Engineer: Which surface does this nanobody cover on the two-component system response regulator from Methylotenera?

Analyst: It lies across an exposed strand edge, the flanking helices and nearby loops, and reaches the C-terminal tail. Every structure and outcome here is a computed prediction, and real binding may differ.

Engineer: The target sequence is: MACKLLIVDDNPEVCNLLKLTLAGDAYELKEVSNGVDALNAIKAWRPNIVLLDIMMPGEMNGFQVCKAVKNDPYLKHTYIALLTGKGQVKDIHQGADVGADTYLIKPFSPMVLKTLLARLTQDINFKLF

The starting binder is: EVQLVESGGGLVQPGGSLRLSCAASGFKVFHNLMAWFRQAPGKEREGVSGIKPSRGSTYYADSVKGRFTISSDNAKNTVYLQMNSLRPEDTAVYYCARILFVFSDDNGGTEIDYWGKGTLVTVSS

Co-folded model of the target and the binder:
Amino acid sequence: MACKLLIVDDNPEVCNLLKLTLAGDAYELKEVSNGVDALNAIKAWRPNIVLLDIMMPGEMNGFQVCKAVKNDPYLKHTYIALLTGKGQVKDIHQGADVGADTYLIKPFSPMVLKTLLARLTQDINFKLF
Amino acid sequence: EVQLVESGGGLVQPGGSLRLSCAASGFKVFHNLMAWFRQAPGKEREGVSGIKPSRGSTYYADSVKGRFTISSDNAKNTVYLQMNSLRPEDTAVYYCARILFVFSDDNGGTEIDYWGKGTLVTVSS
Repeated sequence: MACKLLIVDDNPEVCNLLKLTLAGDAYELKEVSNGVDALNAIKAWRPNIVLLDIMMPGEMNGFQVCKAVKNDPYLKHTYIALLTGKGQVKDIHQGADVGADTYLIKPFSPMVLKTLLARLTQDINFKLF
Repeated sequence: EVQLVESGGGLVQPGGSLRLSCAASGFKVFHNLMAWFRQAPGKEREGVSGIKPSRGSTYYADSVKGRFTISSDNAKNTVYLQMNSLRPEDTAVYYCARILFVFSDDNGGTEIDYWGKGTLVTVSS
């Protein structure tokens, strides 16, 4: 069956771009626009992949969502790609501390997104050459 | 502050064994992709083995498969490389690293954001 991919971003233009980019691929897509809804969706829907914006308004930012997922024994295998902005060395280090699997720097092209998604499923058995 | 400290290198005869350790501080090994690289004199640094403890997955270069074993001890925040059946061509400085996959329009690949200082392994009769 189709791979379940959750989009988490409060910017509707980013969500629309992601949906358009992935429309021809074998993904089942859902989207939410805040961290609390993201965590609830991850618990209920059990996506395989989450594209997770770091900077979201509300009670939970992307780091907090990632930490909660990776500390839960039933959710910790969820692939999480953090979406981050320019000047992000600190964000990448913080993402690594909470267990994020990969990082995508905004703004990005459809090609980079598809390369990231191909690599997400390979990080378990990667080659270093 | 993030640090990776390798230890356990030394001089060993062919067929011998060594166990390398990589003690990490400033982050949790359990959540991260950790790897061993090596660099022989006059050669490019090459990947040897990797582990992502949270997923229980491991990787080995073909040249070491069956002879080397990577593992981690999360309570000690340490990664190990057990090296058995050592050969002269295994002689190198061995480095521990944390691997990040960072994607942008100008790149799309592996990034290593922390390296240890290395530990020398010499295999010689």

Numbering runs sequentially along each chain, without an antibody scheme. Each mutant is built on, and compared with, the best design so far, which I call the parent sequence. Where does the binder sit at first?

Analyst: CDR3 pairs its backbone with target Tyr103 and Ile105, CDR2 forms salt bridges with target Asp101, and CDR1 touches target Ala96 and Gly99.

Engineer: Were the binder to carry Arg55Phe/Ser57Met in CDR2, how would it fare against the parent sequence?

Analyst: Likely on par, by prediction. Binder Phe55 still leans on target Tyr79 but gives up arginine's salt bridge to Asp101 and hydrogen bond to the His77 backbone. Binder position 57 trades target Ile124 for Asp123 and Phe126, which may compensate. The parent sequence stays.

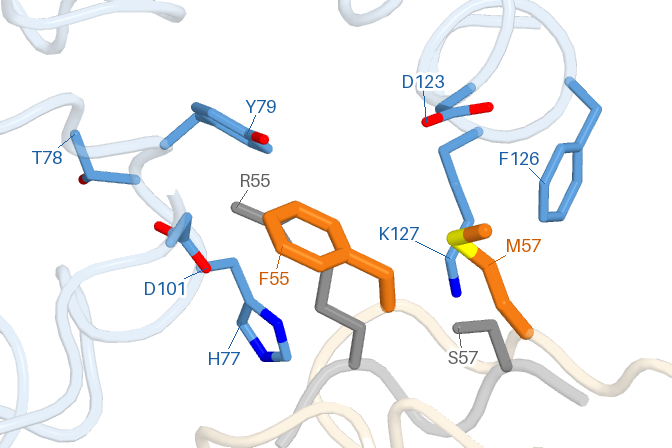
Arg55Phe/Ser57Met near target Tyr79, Asp101, Asp123 and Phe126, with old side chains gray, new ones orange and target residues blue. Here and below, any dashes link polar atoms that lie close in one sampled model; the description keeps to bonds found in a majority of the models.

Engineer: Is binding better after Ser57Arg/Gly108Leu?

Analyst: Better, yes, as modelled, and both swaps carry forward. In the binder's CDR3, Gly108 only grazes target Arg119, whereas leucine rests against Met111 and Val112 and makes a backbone hydrogen bond to Arg119. Binder Arg57 has no lasting contact here. The added hydrophobic contact is a plausible cause, though the swaps come together.

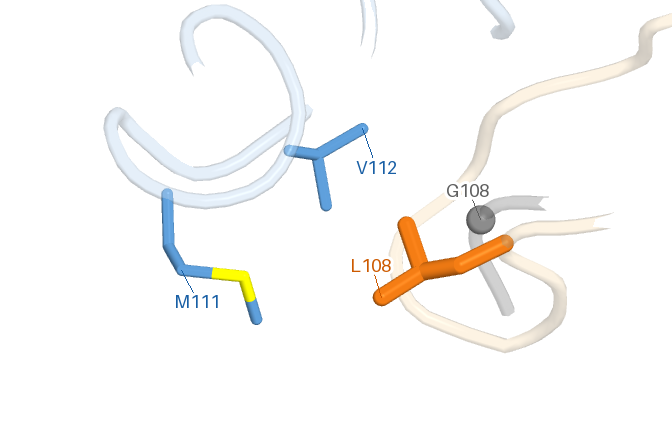
Gly108Leu beside target Met111 and Val112.

Engineer: Does Gly50Phe/Arg55Tyr, in CDR2, weaken or strengthen the grip?

Analyst: It weakens it greatly in the prediction. Binder Phe50 reaches target Phe126 and Phe129, but binder Leu33 and Tyr59 lose target Leu128, so the ring may disturb the tail. Binder Tyr55 hydrogen-bonds to target Lys70 and Asp101 in place of the salt bridge. Either swap could be responsible.

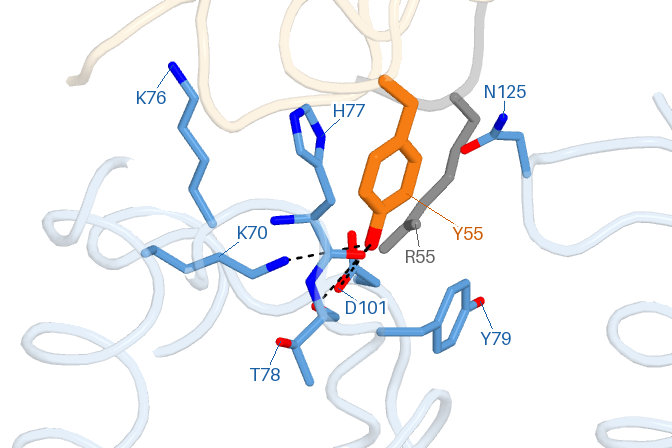
Arg55Tyr among target Lys70, His77, Tyr79 and Asp101.

Engineer: How would the binder fare with Arg98Gly/Leu100Tyr in CDR3?

Analyst: Worse than the parent sequence, the model suggests. Binder Arg98 lies against target Ala96 and pairs with Asp97, and glycine does neither. At binder position 100, tyrosine keeps target Tyr103 and adds Ile92 and Ala96, apparently without making up for the lost charge pair.

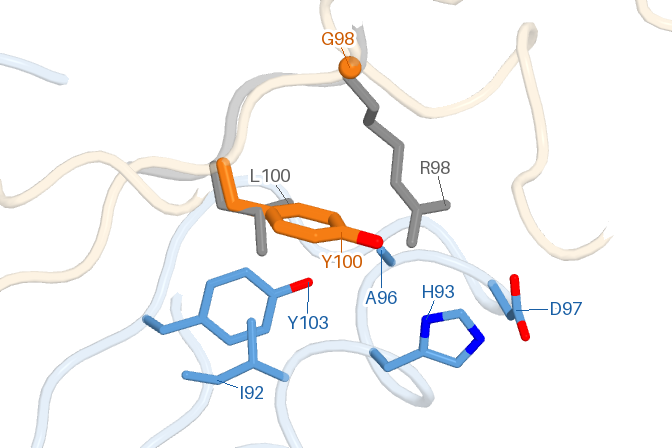
Arg98Gly/Leu100Tyr near target Ile92, Ala96, Asp97 and Tyr103.

Engineer: Is binding better after Ser54Ile/Phe101Ile?

Analyst: Yes, it is predicted to be, and this becomes the parent sequence. In CDR2, binder Ile54 replaces a backbone hydrogen bond to target His77 with packing against Lys76 and His77. In CDR3, binder Ile101 keeps target Thr102 and the pairing with Tyr103, trading Phe126 and Leu128 for Arg119. Isoleucine favors strand geometry, which may help, but the credit cannot be divided.

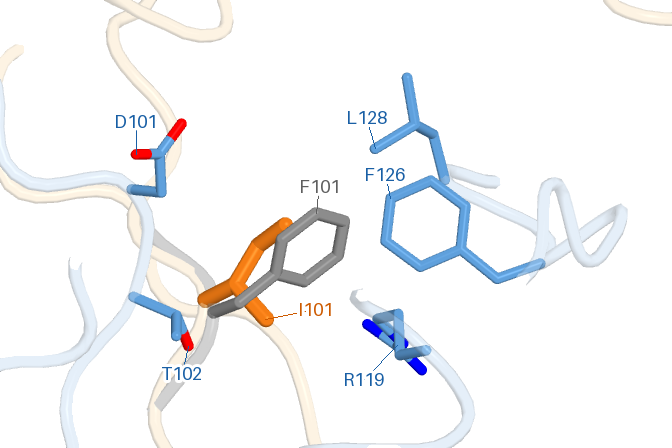
Phe101Ile near target Thr102, Arg119, Phe126 and Leu128.

Engineer: Does His31Asn/Leu100Asp loosen or tighten the hold?

Analyst: It is expected to loosen it. In CDR1, binder Asn31 retains target Gly99 but drops histidine's contacts with Lys70. Binder Asp100 keeps target Ile92 and loses Tyr103, and the salt bridge from binder Arg98 to target Asp97 disappears. A carboxylate probably suits this hydrophobic patch poorly.

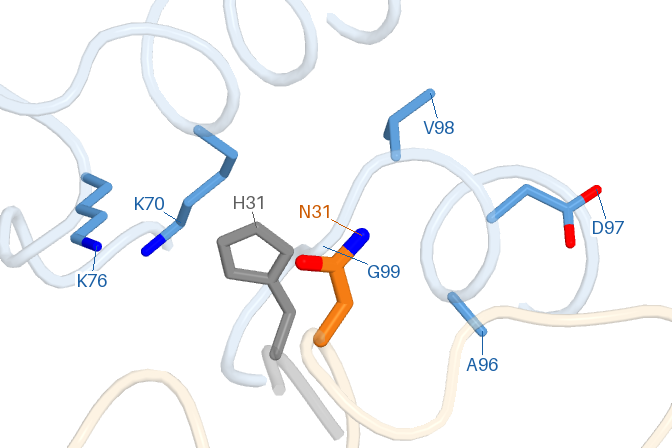
His31Asn near target Lys70 and Gly99.

Engineer: Were the binder to carry Leu33Arg/Phe103Lys, how would it compare?

Analyst: Far worse, by prediction. Binder Phe103 in CDR3 nestles against target Thr115, Leu116 and Arg119. Lysine keeps the backbone pairing and touches target Leu104, but leaves that pocket and puts a positive charge near Arg119, a likely penalty. In CDR1, binder position 33 exchanges target Leu128 for hydrogen bonds to Tyr79 and the Asp101 backbone.

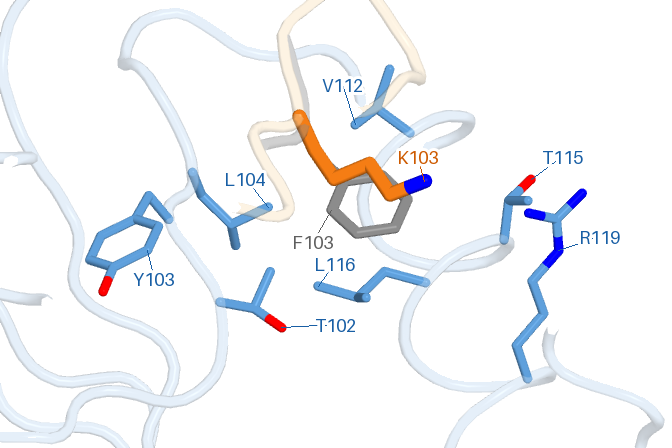
Phe103Lys near target Leu104, Thr115, Leu116 and Arg119.

Engineer: Is binding better after Lys52Gly/Asp105Lys?

Analyst: No, it is predicted to be much worse, and the model cannot place the binder reliably, so the new contacts are unknown. In the parent sequence, binder Lys52 in CDR2 pairs with target Asp101, while binder Asp105 in CDR3 touches target Phe108 and hydrogen-bonds to Ser109. Either could be an important anchor.

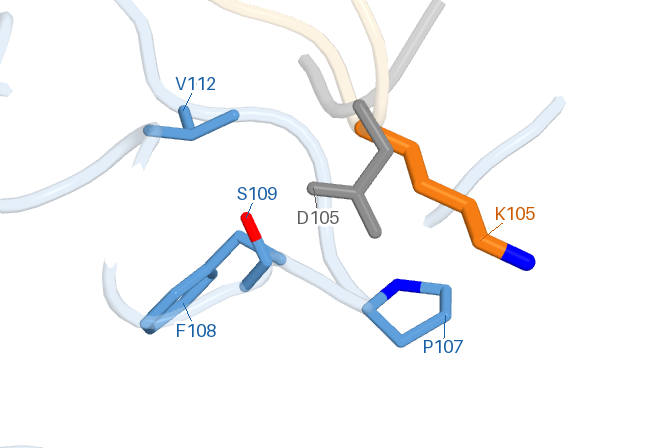
Asp105Lys with target Pro107, Phe108 and Ser109.

Engineer: Does Arg55Asp/Arg98Asn weaken or strengthen the grip?

Analyst: It weakens the modelled grip. Both binder arginines lose their salt bridges, to target Asp101 and Asp97 respectively, and binder Asp55 now sits near the like charge of target Asp101. Binder Arg57 picks up that aspartate, but seemingly cannot offset the losses.

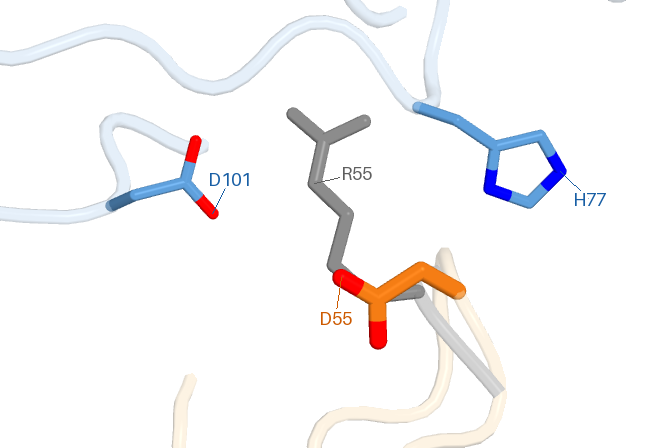
Arg55Asp near target His77 and Asp101, with the old binder overlaid on the new pose.

Engineer: How would the binder fare with Ile54Ser/Arg57Ser, restoring both starting serines?

Analyst: It is expected to do worse. Binder Ser54 merely brushes target His77 and Asp101, where isoleucine packs against Lys76 and His77. Binder Arg57 forms a salt bridge with target Asp123 in the current parent sequence, and serine loses it. At least one of these earlier swaps therefore seems useful.

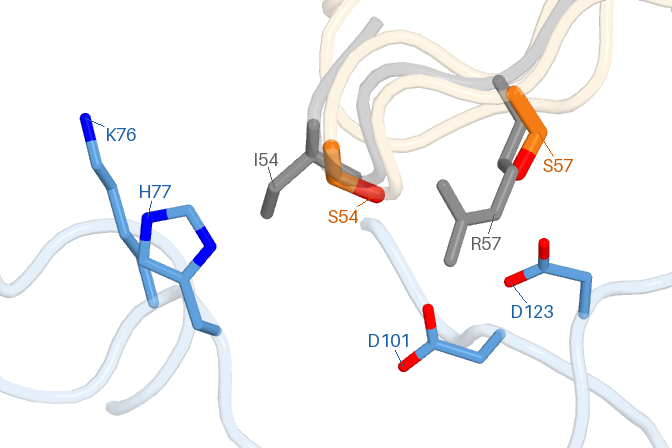
Ile54Ser/Arg57Ser near target Lys76, His77, Asp101 and Asp123.

Engineer: Is binding better after Arg55Tyr/Leu100Met?

Analyst: No, the predicted binding is far worse. Binder Tyr55 stays against target His77 and Tyr79, but offers Asp101 a neutral hydrogen bond instead of a charge pair. Binder Met100 keeps target Ile92 and Tyr103 and adds Ala96. These modest changes don't explain so large a drop.

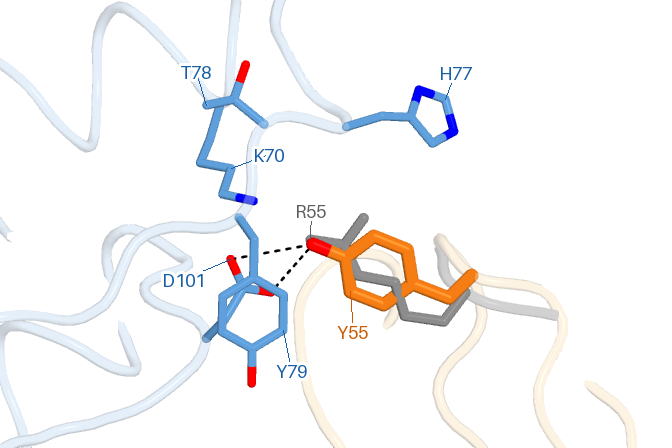
Arg55Tyr beside target His77, Tyr79 and Asp101.

Engineer: Does Arg55Lys/Phe103Tyr loosen or tighten the hold?

Analyst: It loosens it sharply in the model. Binder Lys55 keeps target His77 and Tyr79 but misses the Asp101 salt bridge, so charge alone may not replace arginine's reach and shape. Binder Tyr103 preserves the pocket contacts, adding target Thr102 and a hydrogen bond to Asn125.

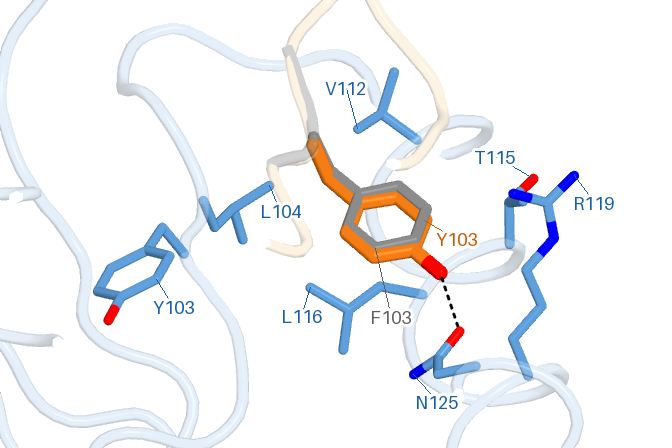
Phe103Tyr near target Thr115, Leu116, Arg119 and Asn125.

Engineer: Were the binder to carry Arg57Lys/Asp106Tyr, how would it compare?

Analyst: About level with the parent sequence, by prediction, so neither swap is kept. Binder Lys57 only skims target Asp123, suggesting that arginine's salt bridge is dispensable. In CDR3, binder Asp106 hardly reaches target Lys86, and tyrosine finds no stable partner.

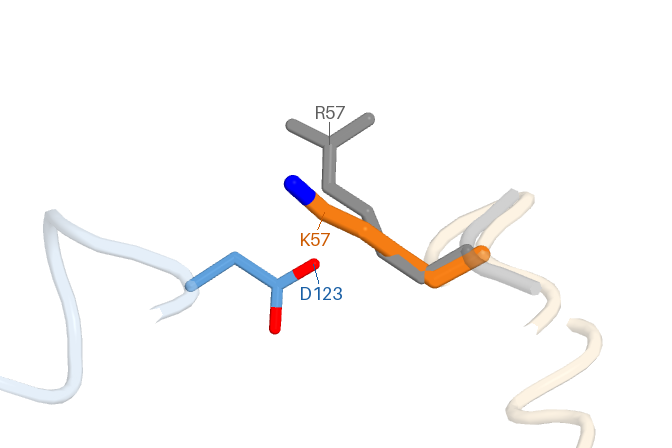
Arg57Lys beside target Asp123.

Engineer: Is binding better after Phe30Leu/Val102Ile?

Analyst: Better, yes, in the prediction, making this the parent sequence. In CDR3, binder Ile102 keeps valine's contacts with target Ile92 and Ile105 and adds Tyr103, so the extra carbon may fill this patch more fully. In CDR1, binder Leu30 loses phenylalanine's contact with target Lys76. Binder Arg98 also gains a hydrogen bond to the target His93 backbone. Neither swap is isolated.

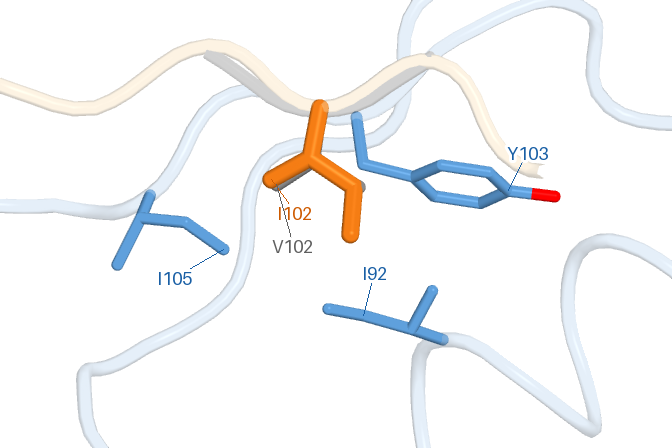
Val102Ile among target Ile92, Tyr103 and Ile105.

Engineer: Does Arg55Tyr/Phe103Tyr weaken or strengthen the grip?

Analyst: It is computed to weaken it. Binder Tyr55 again replaces the salt bridge to target Asp101 with a hydrogen bond. Binder Tyr103 holds the pocket and backbone pairing but loses target Thr102. Binder contacts with target Lys86, Phe126 and Leu128 also drop away.

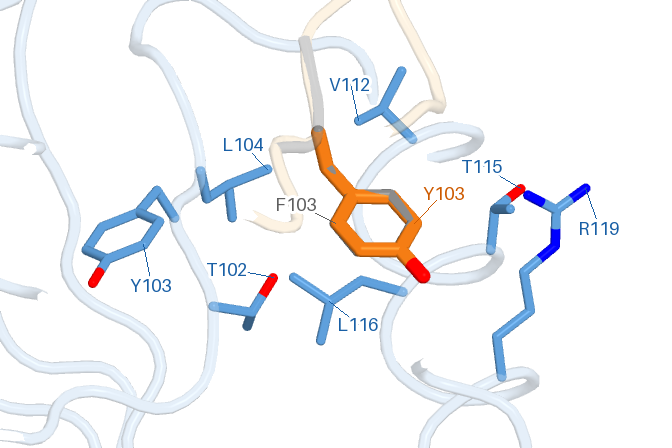
Phe103Tyr near target Thr102, Thr115, Leu116 and Arg119.

Engineer: How would the binder fare with Arg55Tyr/Glu111Leu?

Analyst: Worse, the model indicates. Binder position 111 in CDR3 has no persistent target contact either way, so suspicion falls on binder Tyr55, again without the charge pair to target Asp101. Yet phenylalanine there is tolerated alongside Met57, so the missing salt bridge cannot be the whole explanation.

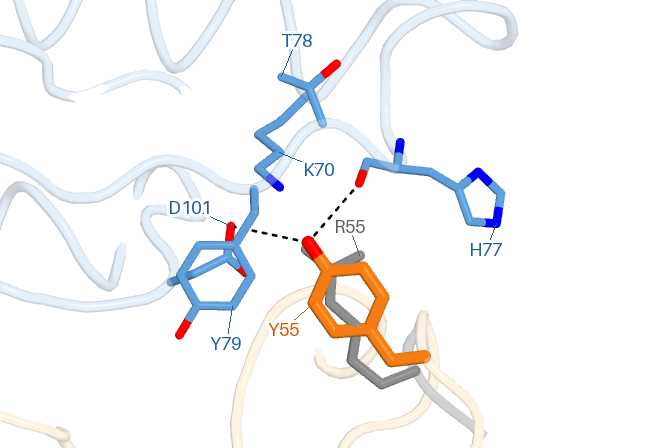
Arg55Tyr near target His77, Tyr79 and Asp101.

Engineer: Is binding better after His31Leu/Phe103Tyr?

Analyst: Not better, but essentially unchanged in the prediction, so the parent sequence stays. Binder Leu31 loses the hydrogen bond to the target Lys70 backbone while still touching Lys70 and Gly99. Binder Tyr103 keeps target Thr115, Leu116 and Arg119. Tyrosine thus looks tolerable, which points toward position 55 in the earlier mutants combining these sites.

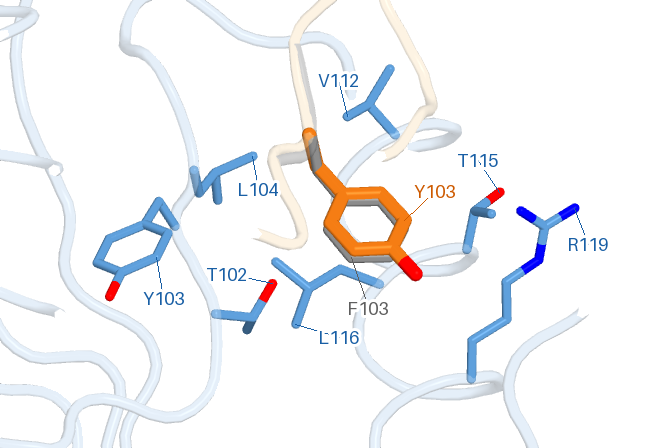
Phe103Tyr beside target Thr115, Leu116 and Arg119.

Engineer: Does Arg55Tyr/Leu100Ala loosen or tighten the hold?

Analyst: It is predicted to loosen it greatly. Binder Tyr55 once more hydrogen-bonds to target Asp101 without a salt bridge. The small binder Ala100 keeps target Tyr103 but no longer reaches Ile92, which probably compounds the loss.

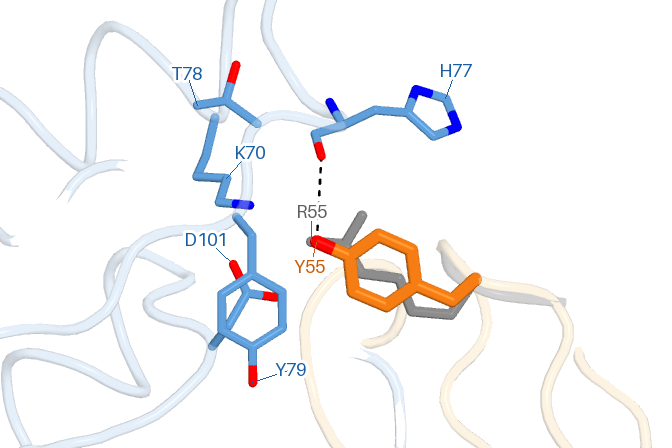
Arg55Tyr with target His77, Tyr79 and Asp101.

Engineer: Which design comes out best overall?

Analyst: The one carrying Phe30Leu/Ser54Ile/Ser57Arg/Phe101Ile/Val102Ile/Gly108Leu, which is predicted to bind far better than the start, with a confidently modelled interface. Its sequence is: EVQLVESGGGLVQPGGSLRLSCAASGFKVLHNLMAWFRQAPGKEREGVSGIKPIRGRTYYADSVKGRFTISSDNAKNTVYLQMNSLRPEDTAVYYCARILIIFSDDNLGTEIDYWGKGTLVTVSS

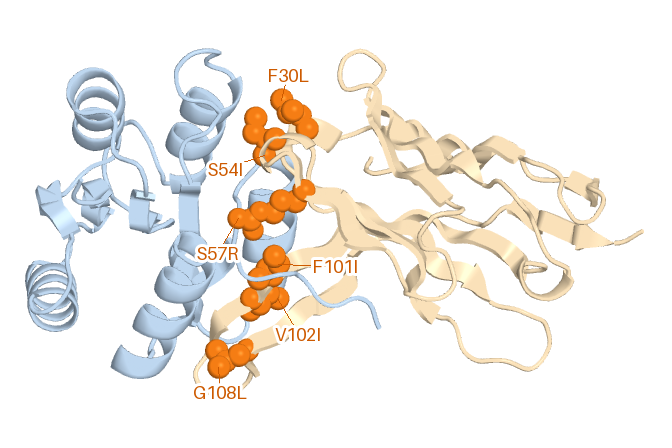
The whole final complex, with the target pale blue, the binder pale orange and side chains that differ from the start as orange spheres.

Engineer: What does this target want from a binder?

Analyst: The predictions favor a hydrophobic CDR3 strand paired with target Tyr103 and Ile105. On the binder, that means Leu100 and Ile102 against target Ile92 and Tyr103, Ile101 beside target Thr102, and an aromatic ring at 103 against target Thr115, Leu116 and Arg119. Binder Ile54 and Leu108 extend the packing to target His77 and Val112.

Around that core, they favor binder Lys52 and Arg55 facing target Asp101, binder Arg98 facing target Asp97, and binder Asp105 at target Ser109. Binder positions 31 and 57 look more forgiving.

They argue against charge at binder positions 100 and 103, alanine at 100, a bulky ring at 50, tyrosine, lysine or aspartate at 55, and removing those charged anchors. Because every mutant pairs its swaps, each preference for a single position remains an inference.